Student: The target is a periplasmic protein from Gammaproteobacteria: MNQSILFPELEQWQAPSSTITFPAMVNGFQVTCAIRQADLQVLAARVGAEEGHQAPLTLFQALRWQLEEYAEREIIDDAYDDQGWVWISACER

The starting antibody Fv, numbered sequentially along its heavy (H:) and light (L:) chains, is: VH: QVQLVQSGAEVKKPGASVKVSCKASGYRFLLYFMHWVRQAPGQGLEWIGEFLPLFDYTNYNEKFKSKATMTVDTSTNTAYMELSSLRSEDTAVYYCASETVLPSEPPGRYWGQGTLVTVSS VL: DIQMTQSPSSLSASVGDRVTITCSASSSVNSLYWYQQKPGKAPKLLIYDASSLQSGVPSRFSGSGSGTDYTFTISSLQPEDIATYYCQQLDTNSWTFGQGTKVEIK

In silico complex, binder last:
Amino acid sequence: MNQSILFPELEQWQAPSSTITFPAMVNGFQVTCAIRQADLQVLAARVGAEEGHQAPLTLFQALRWQLEEYAEREIIDDAYDDQGWVWISACER
Amino acid sequence: QVQLVQSGAEVKKPGASVKVSCKASGYRFLLYFMHWVRQAPGQGLEWIGEFLPLFDYTNYNEKFKSKATMTVDTSTNTAYMELSSLRSEDTAVYYCASETVLPSEPPGRYWGQGTLVTVSS
Amino acid sequence: DIQMTQSPSSLSASVGDRVTITCSASSSVNSLYWYQQKPGKAPKLLIYDASSLQSGVPSRFSGSGSGTDYTFTISSLQPEDIATYYCQQLDTNSWTFGQGTKVEIK
């Protein structure tokens, strides 16, 4: 599979939905990737990356490599939601 | 639907090694722990360890750290466990079991069918 | 490490009897799981979080307890309940199983 997938460091906290969004550039087109704060906190706790109470963006940045790797895999598998977003979630679509 | 399909039974001599596979389907492989559990004939269940593919995170039962090596192949959604320096007391059924790291289902819901490893002279 | 001790190790009861199995942890745990294992089969989850019944599991199975002491009950033993039952904790760095309780029909 010959795809160009890049992740600019442009993550944003979306307070109304308690969500972090971050872009991926897929063959030059922007795709929105997202993770809910609650899921990020659970993931961090299980792998020992949580050091108490952290701001959502700080926690994202600590796990950036793995979160981008997961999003990349979802993009390769064409796993977009109805609005073209890629979610970091354990739920099947 | 979630499925964990393990490799077939193995017969080995003492001192050899064996690699058991567990192919996963029906869930997001990168975000599930894969656990390994063994059961010697007529005995209880012993936890060997867990692997979380996304983080290349391993956590071994101390008893098995020098015996077992867990790996994954994310391109085939397959977990492996290699047992080294086999002895007769390593004869057991070896199970894989999956656990989601993000909340959706209880741990221990999905198990492979088991792989019998027999170590005999 | 937390050790899990089940009692009894084996039991024999008649169809319709109430069966009770206990599981004691060497230190407090937040949740406990119960499995049924029939010969030649993988363990099957029956009870999670001490008292929650897994989907598709008959209501004659139940669990209770907290801290270090947990109880698993079959309210009316059926022939298909012949199996070995295991408790399990997973609160700490590892999965720990009880030694198992073999249940037989008289």

Tutor: All the structures and binding effects we discuss come from a prediction model, not from laboratory measurements.

Student: What happens in the first trial, H:phenylalanine 55 to tryptophan with H:glutamate 99 to aspartate?

Tutor: Predicted binding is reduced, and the antibody has no reliable placement. H:Phe55 in CDR-H2 originally rests against target Leu43, Val47, Leu63 and Gln66, while H:Glu99 in CDR-H3 forms a salt bridge with target Arg46. Tryptophan may be too bulky, or aspartate too short.

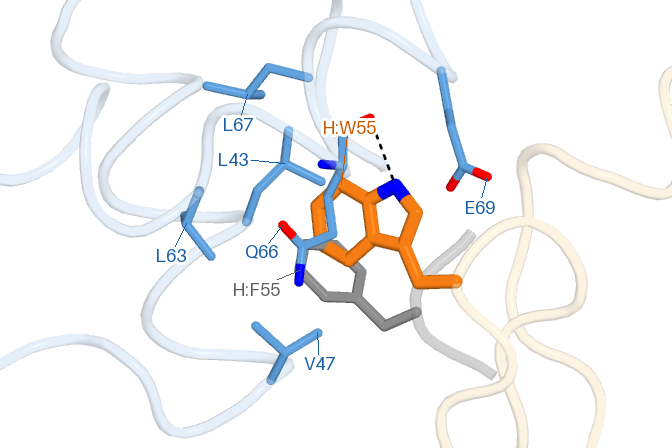
H:phenylalanine 55 to tryptophan near target Leu43, Val47, Leu63 and Gln66, with the old side chain gray, the new orange and target residues blue. Each close-up shows one of several predicted models, with close polar atoms joined by dashes; the text goes by what most predictions agree on, which may be fewer bonds.

Student: And H:leucine 54 to tyrosine?

Tutor: That brings a large predicted loss. The CDR-H2 leucine lies against Gln66 and Tyr70 on a target helix. A rigid ring may not fit there, though the variant's pose is too uncertain to tell.

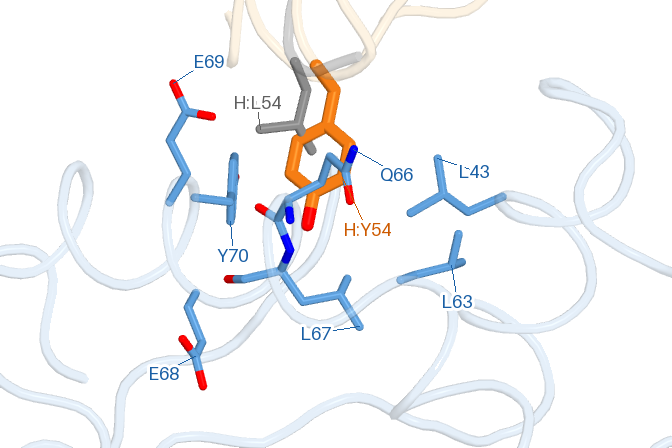
H:leucine 54 to tyrosine, overlaid on the earlier pose beside target Gln66 and Tyr70.

Student: What about H:arginine 28 to tyrosine with H:valine 101 to tyrosine?

Tutor: The pair is much less likely to bind, by the model, and finds no dependable pose. H:Arg28 in CDR-H1 pairs with target Glu74 and Glu92, salt bridges tyrosine cannot make. H:Val101 touches target Leu43 and Arg46, where a ring might crowd. Either could be responsible.

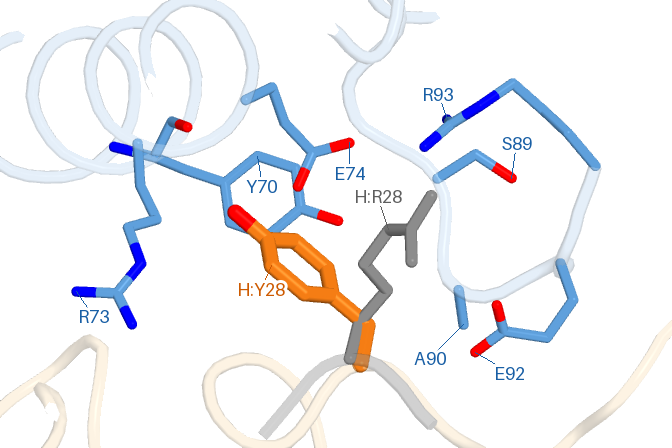
H:arginine 28 to tyrosine, overlaid on the earlier pose near target Glu74 and Glu92.

Student: How does H:leucine 31 to tyrosine fare?

Tutor: It gives a predicted loss. This CDR-H1 leucine nestles among target Tyr70, Ile88 and Ser89. The variant's placement is uncertain, but I suspect the space favors a smaller side chain.

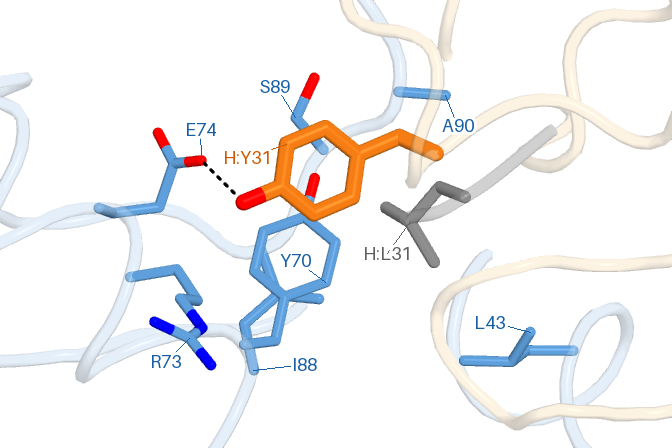
H:leucine 31 to tyrosine near target Tyr70, Ile88 and Ser89.

Student: Suppose we combine H:leucine 30 to serine and H:tyrosine 57 to lysine.

Tutor: Predicted binding is reduced, with no trustworthy pose. Serine offers less nonpolar surface where H:Leu30 covers target Tyr70 and Arg73. H:Tyr57 has no consistent contact at this stage, but its replacement could still matter.

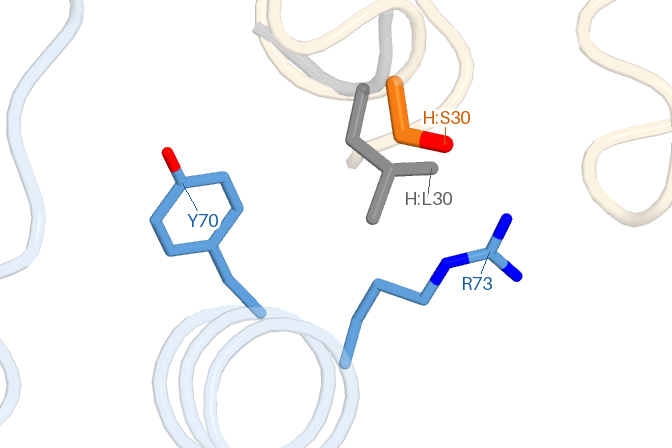
H:leucine 30 to serine, overlaid on the earlier pose beside target Tyr70 and Arg73.

Student: What comes of H:phenylalanine 33 to glycine with H:leucine 102 to methionine?

Tutor: A predicted loss, with the docking unresolved. Glycine removes the ring lying against target Arg46. Methionine is more flexible than H:Leu102, which meets target Asp39, Val42, Ser89 and Ala90. Their effects cannot be separated.

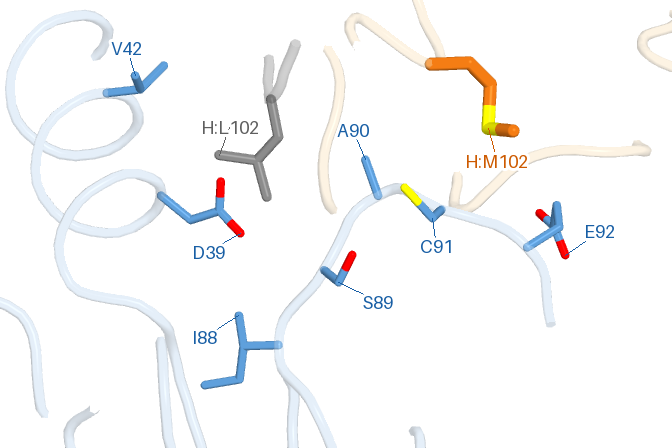
H:leucine 102 to methionine, overlaid on the earlier pose near target Asp39, Val42, Ser89 and Ala90.

Student: And H:leucine 31 to phenylalanine with H:phenylalanine 33 to valine?

Tutor: This variant is less likely to bind, by the model, and lacks a convincing pose. It may crowd the space by target Tyr70 and Ile88, uncover target Arg46, or both.

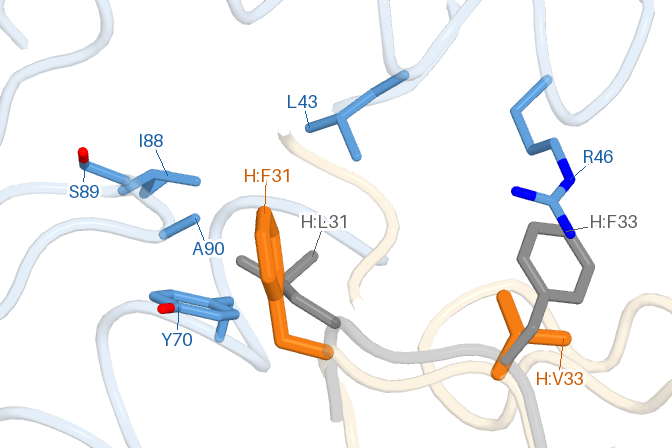
H:leucine 31 to phenylalanine and H:phenylalanine 33 to valine near target Arg46, Tyr70 and Ile88.

Student: What does H:glutamate 99 to tyrosine do?

Tutor: Predicted binding is greatly reduced, and no placement is reliable. Neutral tyrosine cannot form the salt bridge to target Arg46. Together with the aspartate trial, this suggests that both charge and reach may matter.

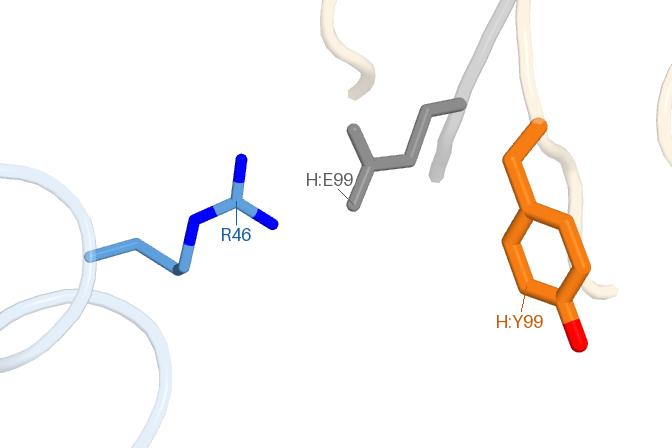
H:glutamate 99 to tyrosine, overlaid on the earlier pose beside target Arg46.

Student: How about H:tyrosine 27 to lysine?

Tutor: A large predicted gain makes this the best design so far. The CDR-H1 tyrosine only grazes target Glu92, while lysine brushes target Glu74, Asp77 and Glu92, an acidic patch that may welcome its charge. H:Arg28 and H:Leu31 gain contact with target Ala90, although H:Phe55 and H:Val101 leave target Leu43. Such light lysine contacts hardly explain the size of the gain.

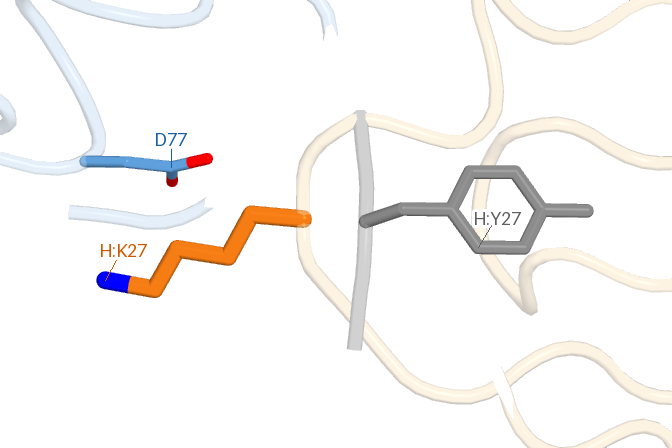
H:tyrosine 27 to lysine near target Asp77, with the old binder overlaid on the new pose.

Student: Keeping H:Lys27, what if we add H:glycine 108 to lysine?

Tutor: Predicted binding is reduced. Neither residue at this CDR-H3 position holds a lasting target contact. H:Leu31 loses target Leu43 and Ile88, so the effect may be indirect, through loop shape.

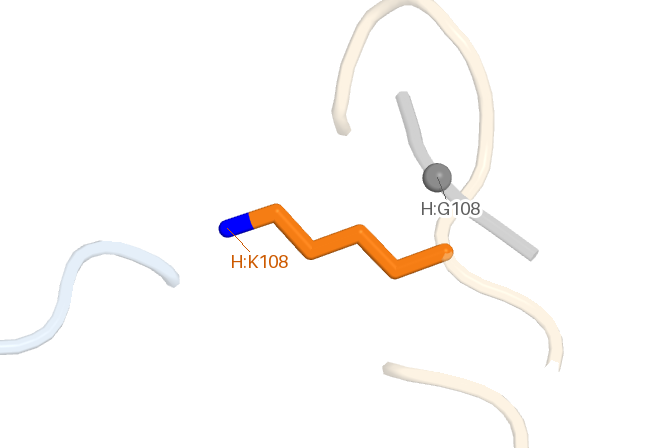
H:glycine 108 to lysine, with no target residue close enough to draw.

Student: And H:proline 103 to leucine instead?

Tutor: There is a predicted loss. The CDR-H3 proline sits against Ala38, Asp39 and Val42 on a target helix, whereas leucine meets target Ala90. H:Leu31 again loses target Leu43 and Ile88. Without proline's constraint, the loop may settle differently.

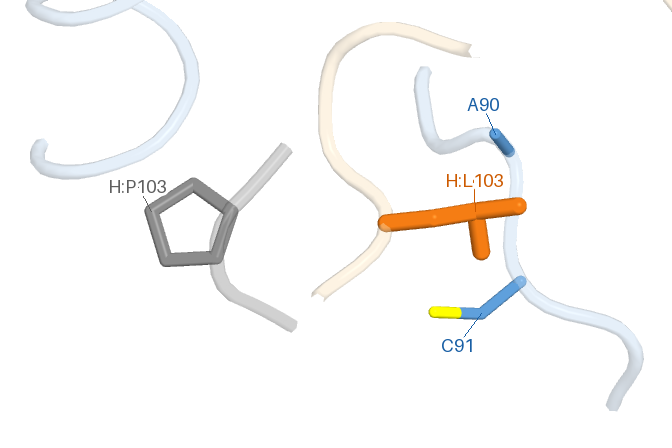
H:proline 103 to leucine near target Ala90 and Cys91, with the old binder overlaid on the new pose.

Student: What about H:leucine 31 to tyrosine with H:tyrosine 57 to histidine?

Tutor: They are far less likely to bind, by the model, than the best design so far. H:Leu31 touches target Leu43, Tyr70, Ile88, Ser89 and Ala90, but tyrosine retains only Tyr70. The pose shifts, and H:Arg28 loses hydrogen bonds to target Tyr70 and the Ser89 backbone. H:His57 preserves its predecessor's contact with target Val47. Crowding at H:31 would fit the earlier trials, though histidine may contribute.

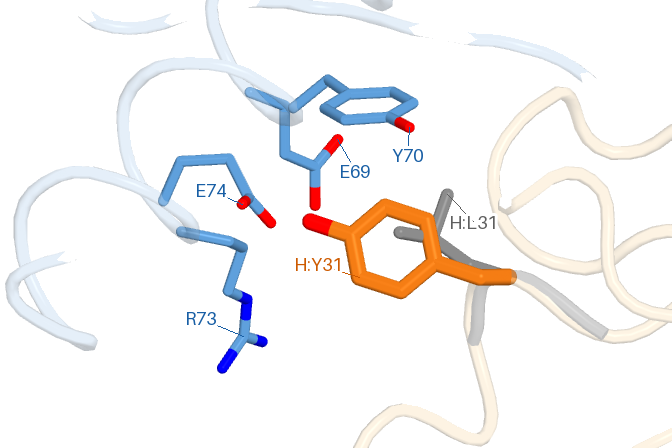
H:leucine 31 to tyrosine near target Tyr70, with the old binder overlaid on the new pose.

Student: How do H:phenylalanine 33 to threonine and H:phenylalanine 55 to arginine fare?

Tutor: The predicted loss is large, with no credible pose. One ring is taken from target Arg46, and the other gives way to a charge beside nonpolar target Val47 and Leu63. Both could plausibly hurt.

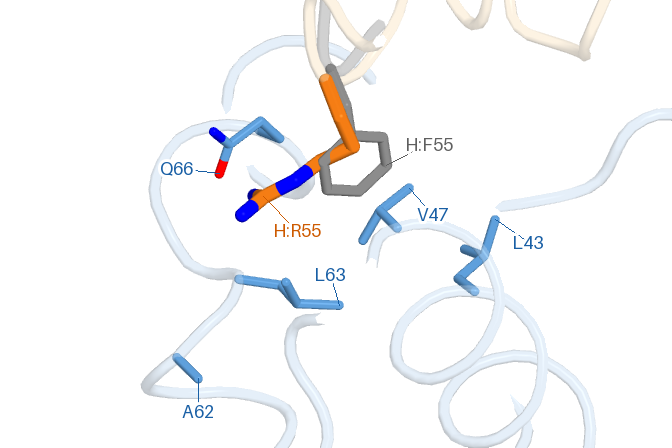
H:phenylalanine 55 to arginine, overlaid on the earlier pose near target Val47, Leu63 and Gln66.

Student: What about H:proline 103 to leucine and H:glycine 108 to lysine together?

Tutor: Predicted binding is improved, giving a new best design so far, although each replacement alone brings a loss. H:Leu103 now keeps proline's contacts with target Ala38 and Val42, and its backbone hydrogen-bonds to target Asp39, using what is presumably the amide hydrogen that proline lacks. H:Lys108, previously out of contact, hydrogen-bonds to the backbone of target Ala90. H:Phe55 and H:Val101 regain target Leu43. The pair seems to support a loop arrangement that neither reaches alone.

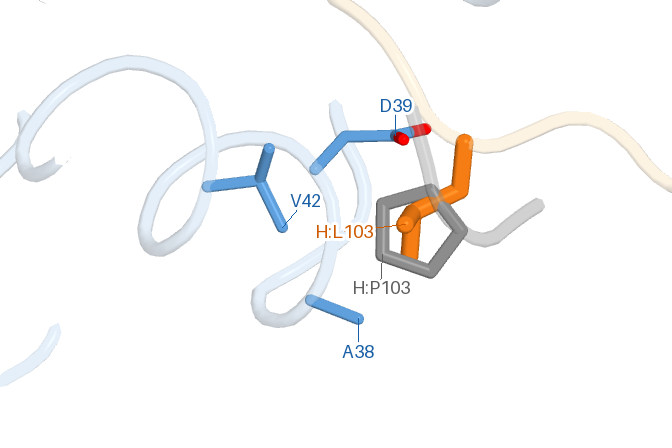
H:proline 103 to leucine beside target Ala38, Asp39 and Val42.

Student: Carrying both forward, what of H:tyrosine 32 to alanine with H:threonine 100 to valine?

Tutor: The result is a predicted loss. Alanine gives up the tyrosine's faint contact with target Glu92, while valine touches target Ala90 just as threonine does. H:Val101 loses target Arg46, and H:Arg28 comes near the similarly charged target Arg93. The missing ring may have supported its neighbors.

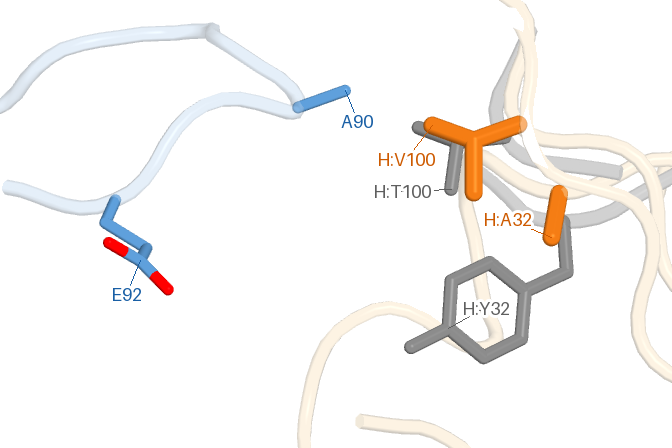
H:threonine 100 to valine and H:tyrosine 32 to alanine near target Ala90 and Glu92.

Student: And H:lysine 27 to tyrosine with H:threonine 100 to valine?

Tutor: This pair earns a predicted gain and becomes the best design so far. H:Lys27 no longer has a stable contact, and the restored tyrosine skims target Glu92. H:Val100 keeps target Ala90, whose methyl group may suit a nonpolar partner. H:Arg28 gains contact with target Glu74 and a salt bridge to Glu92, while L:Asn93 meets target Arg46. Neither replacement is tested alone here, so the credit stays shared.

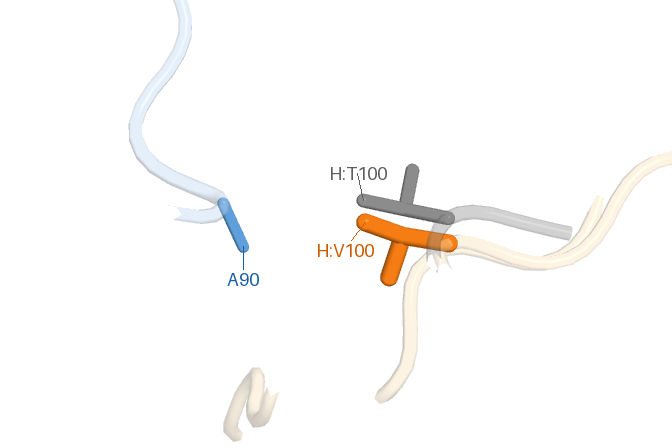
H:threonine 100 to valine beside target Ala90.

Student: Which design is best overall?

Tutor: That last one, with a confident modelled interface and a large predicted gain over the start. It carries H:Val100, H:Leu103 and H:Lys108, with H:Tyr27 restored: VH: QVQLVQSGAEVKKPGASVKVSCKASGYRFLLYFMHWVRQAPGQGLEWIGEFLPLFDYTNYNEKFKSKATMTVDTSTNTAYMELSSLRSEDTAVYYCASEVVLLSEPPKRYWGQGTLVTVSS VL: DIQMTQSPSSLSASVGDRVTITCSASSSVNSLYWYQQKPGKAPKLLIYDASSLQSGVPSRFSGSGSGTDYTFTISSLQPEDIATYYCQQLDTNSWTFGQGTKVEIK

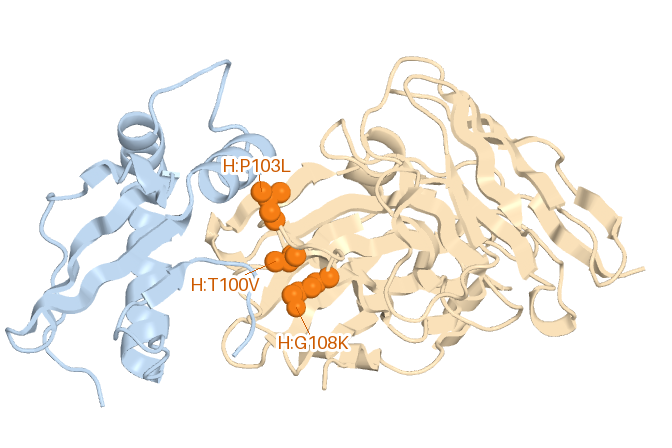
The final complex, with the target pale blue, the binder pale orange and side chains differing from the start as orange spheres.

Student: So what does this target want from a binder?

Tutor: The predictions favor complementary charges beside well-fitted nonpolar side chains. Target Arg46 takes the acids H:Glu50 and H:Glu99, the ring of H:Phe33 and a hydrogen bond from L:Asn93. Target Glu74 and Glu92 pair with the long, positive H:Arg28, and H:Tyr32 hydrogen-bonds to Glu92.

Leucines at H:30, H:31 and H:54 surround target Tyr70, while H:Phe55 covers the greasy patch of target Leu43, Val47 and Leu63. In CDR-H3, the predictions favor aliphatic residues from H:100 to H:103, spanning the target's Ala38 to Arg46 stretch and its Ile88 to Ala90 segment. H:Leu103 is favored in company with H:Lys108, although that lysine keeps no steady contact in the final design.

They argue most directly against tyrosine at H:31, H:54 or H:99, and against making either the H:103 or the H:108 replacement alone. From paired replacements only, they also discourage losing H:Arg28, shrinking H:Leu30, H:Tyr32 or H:Phe33, and putting extra bulk or charge at H:55.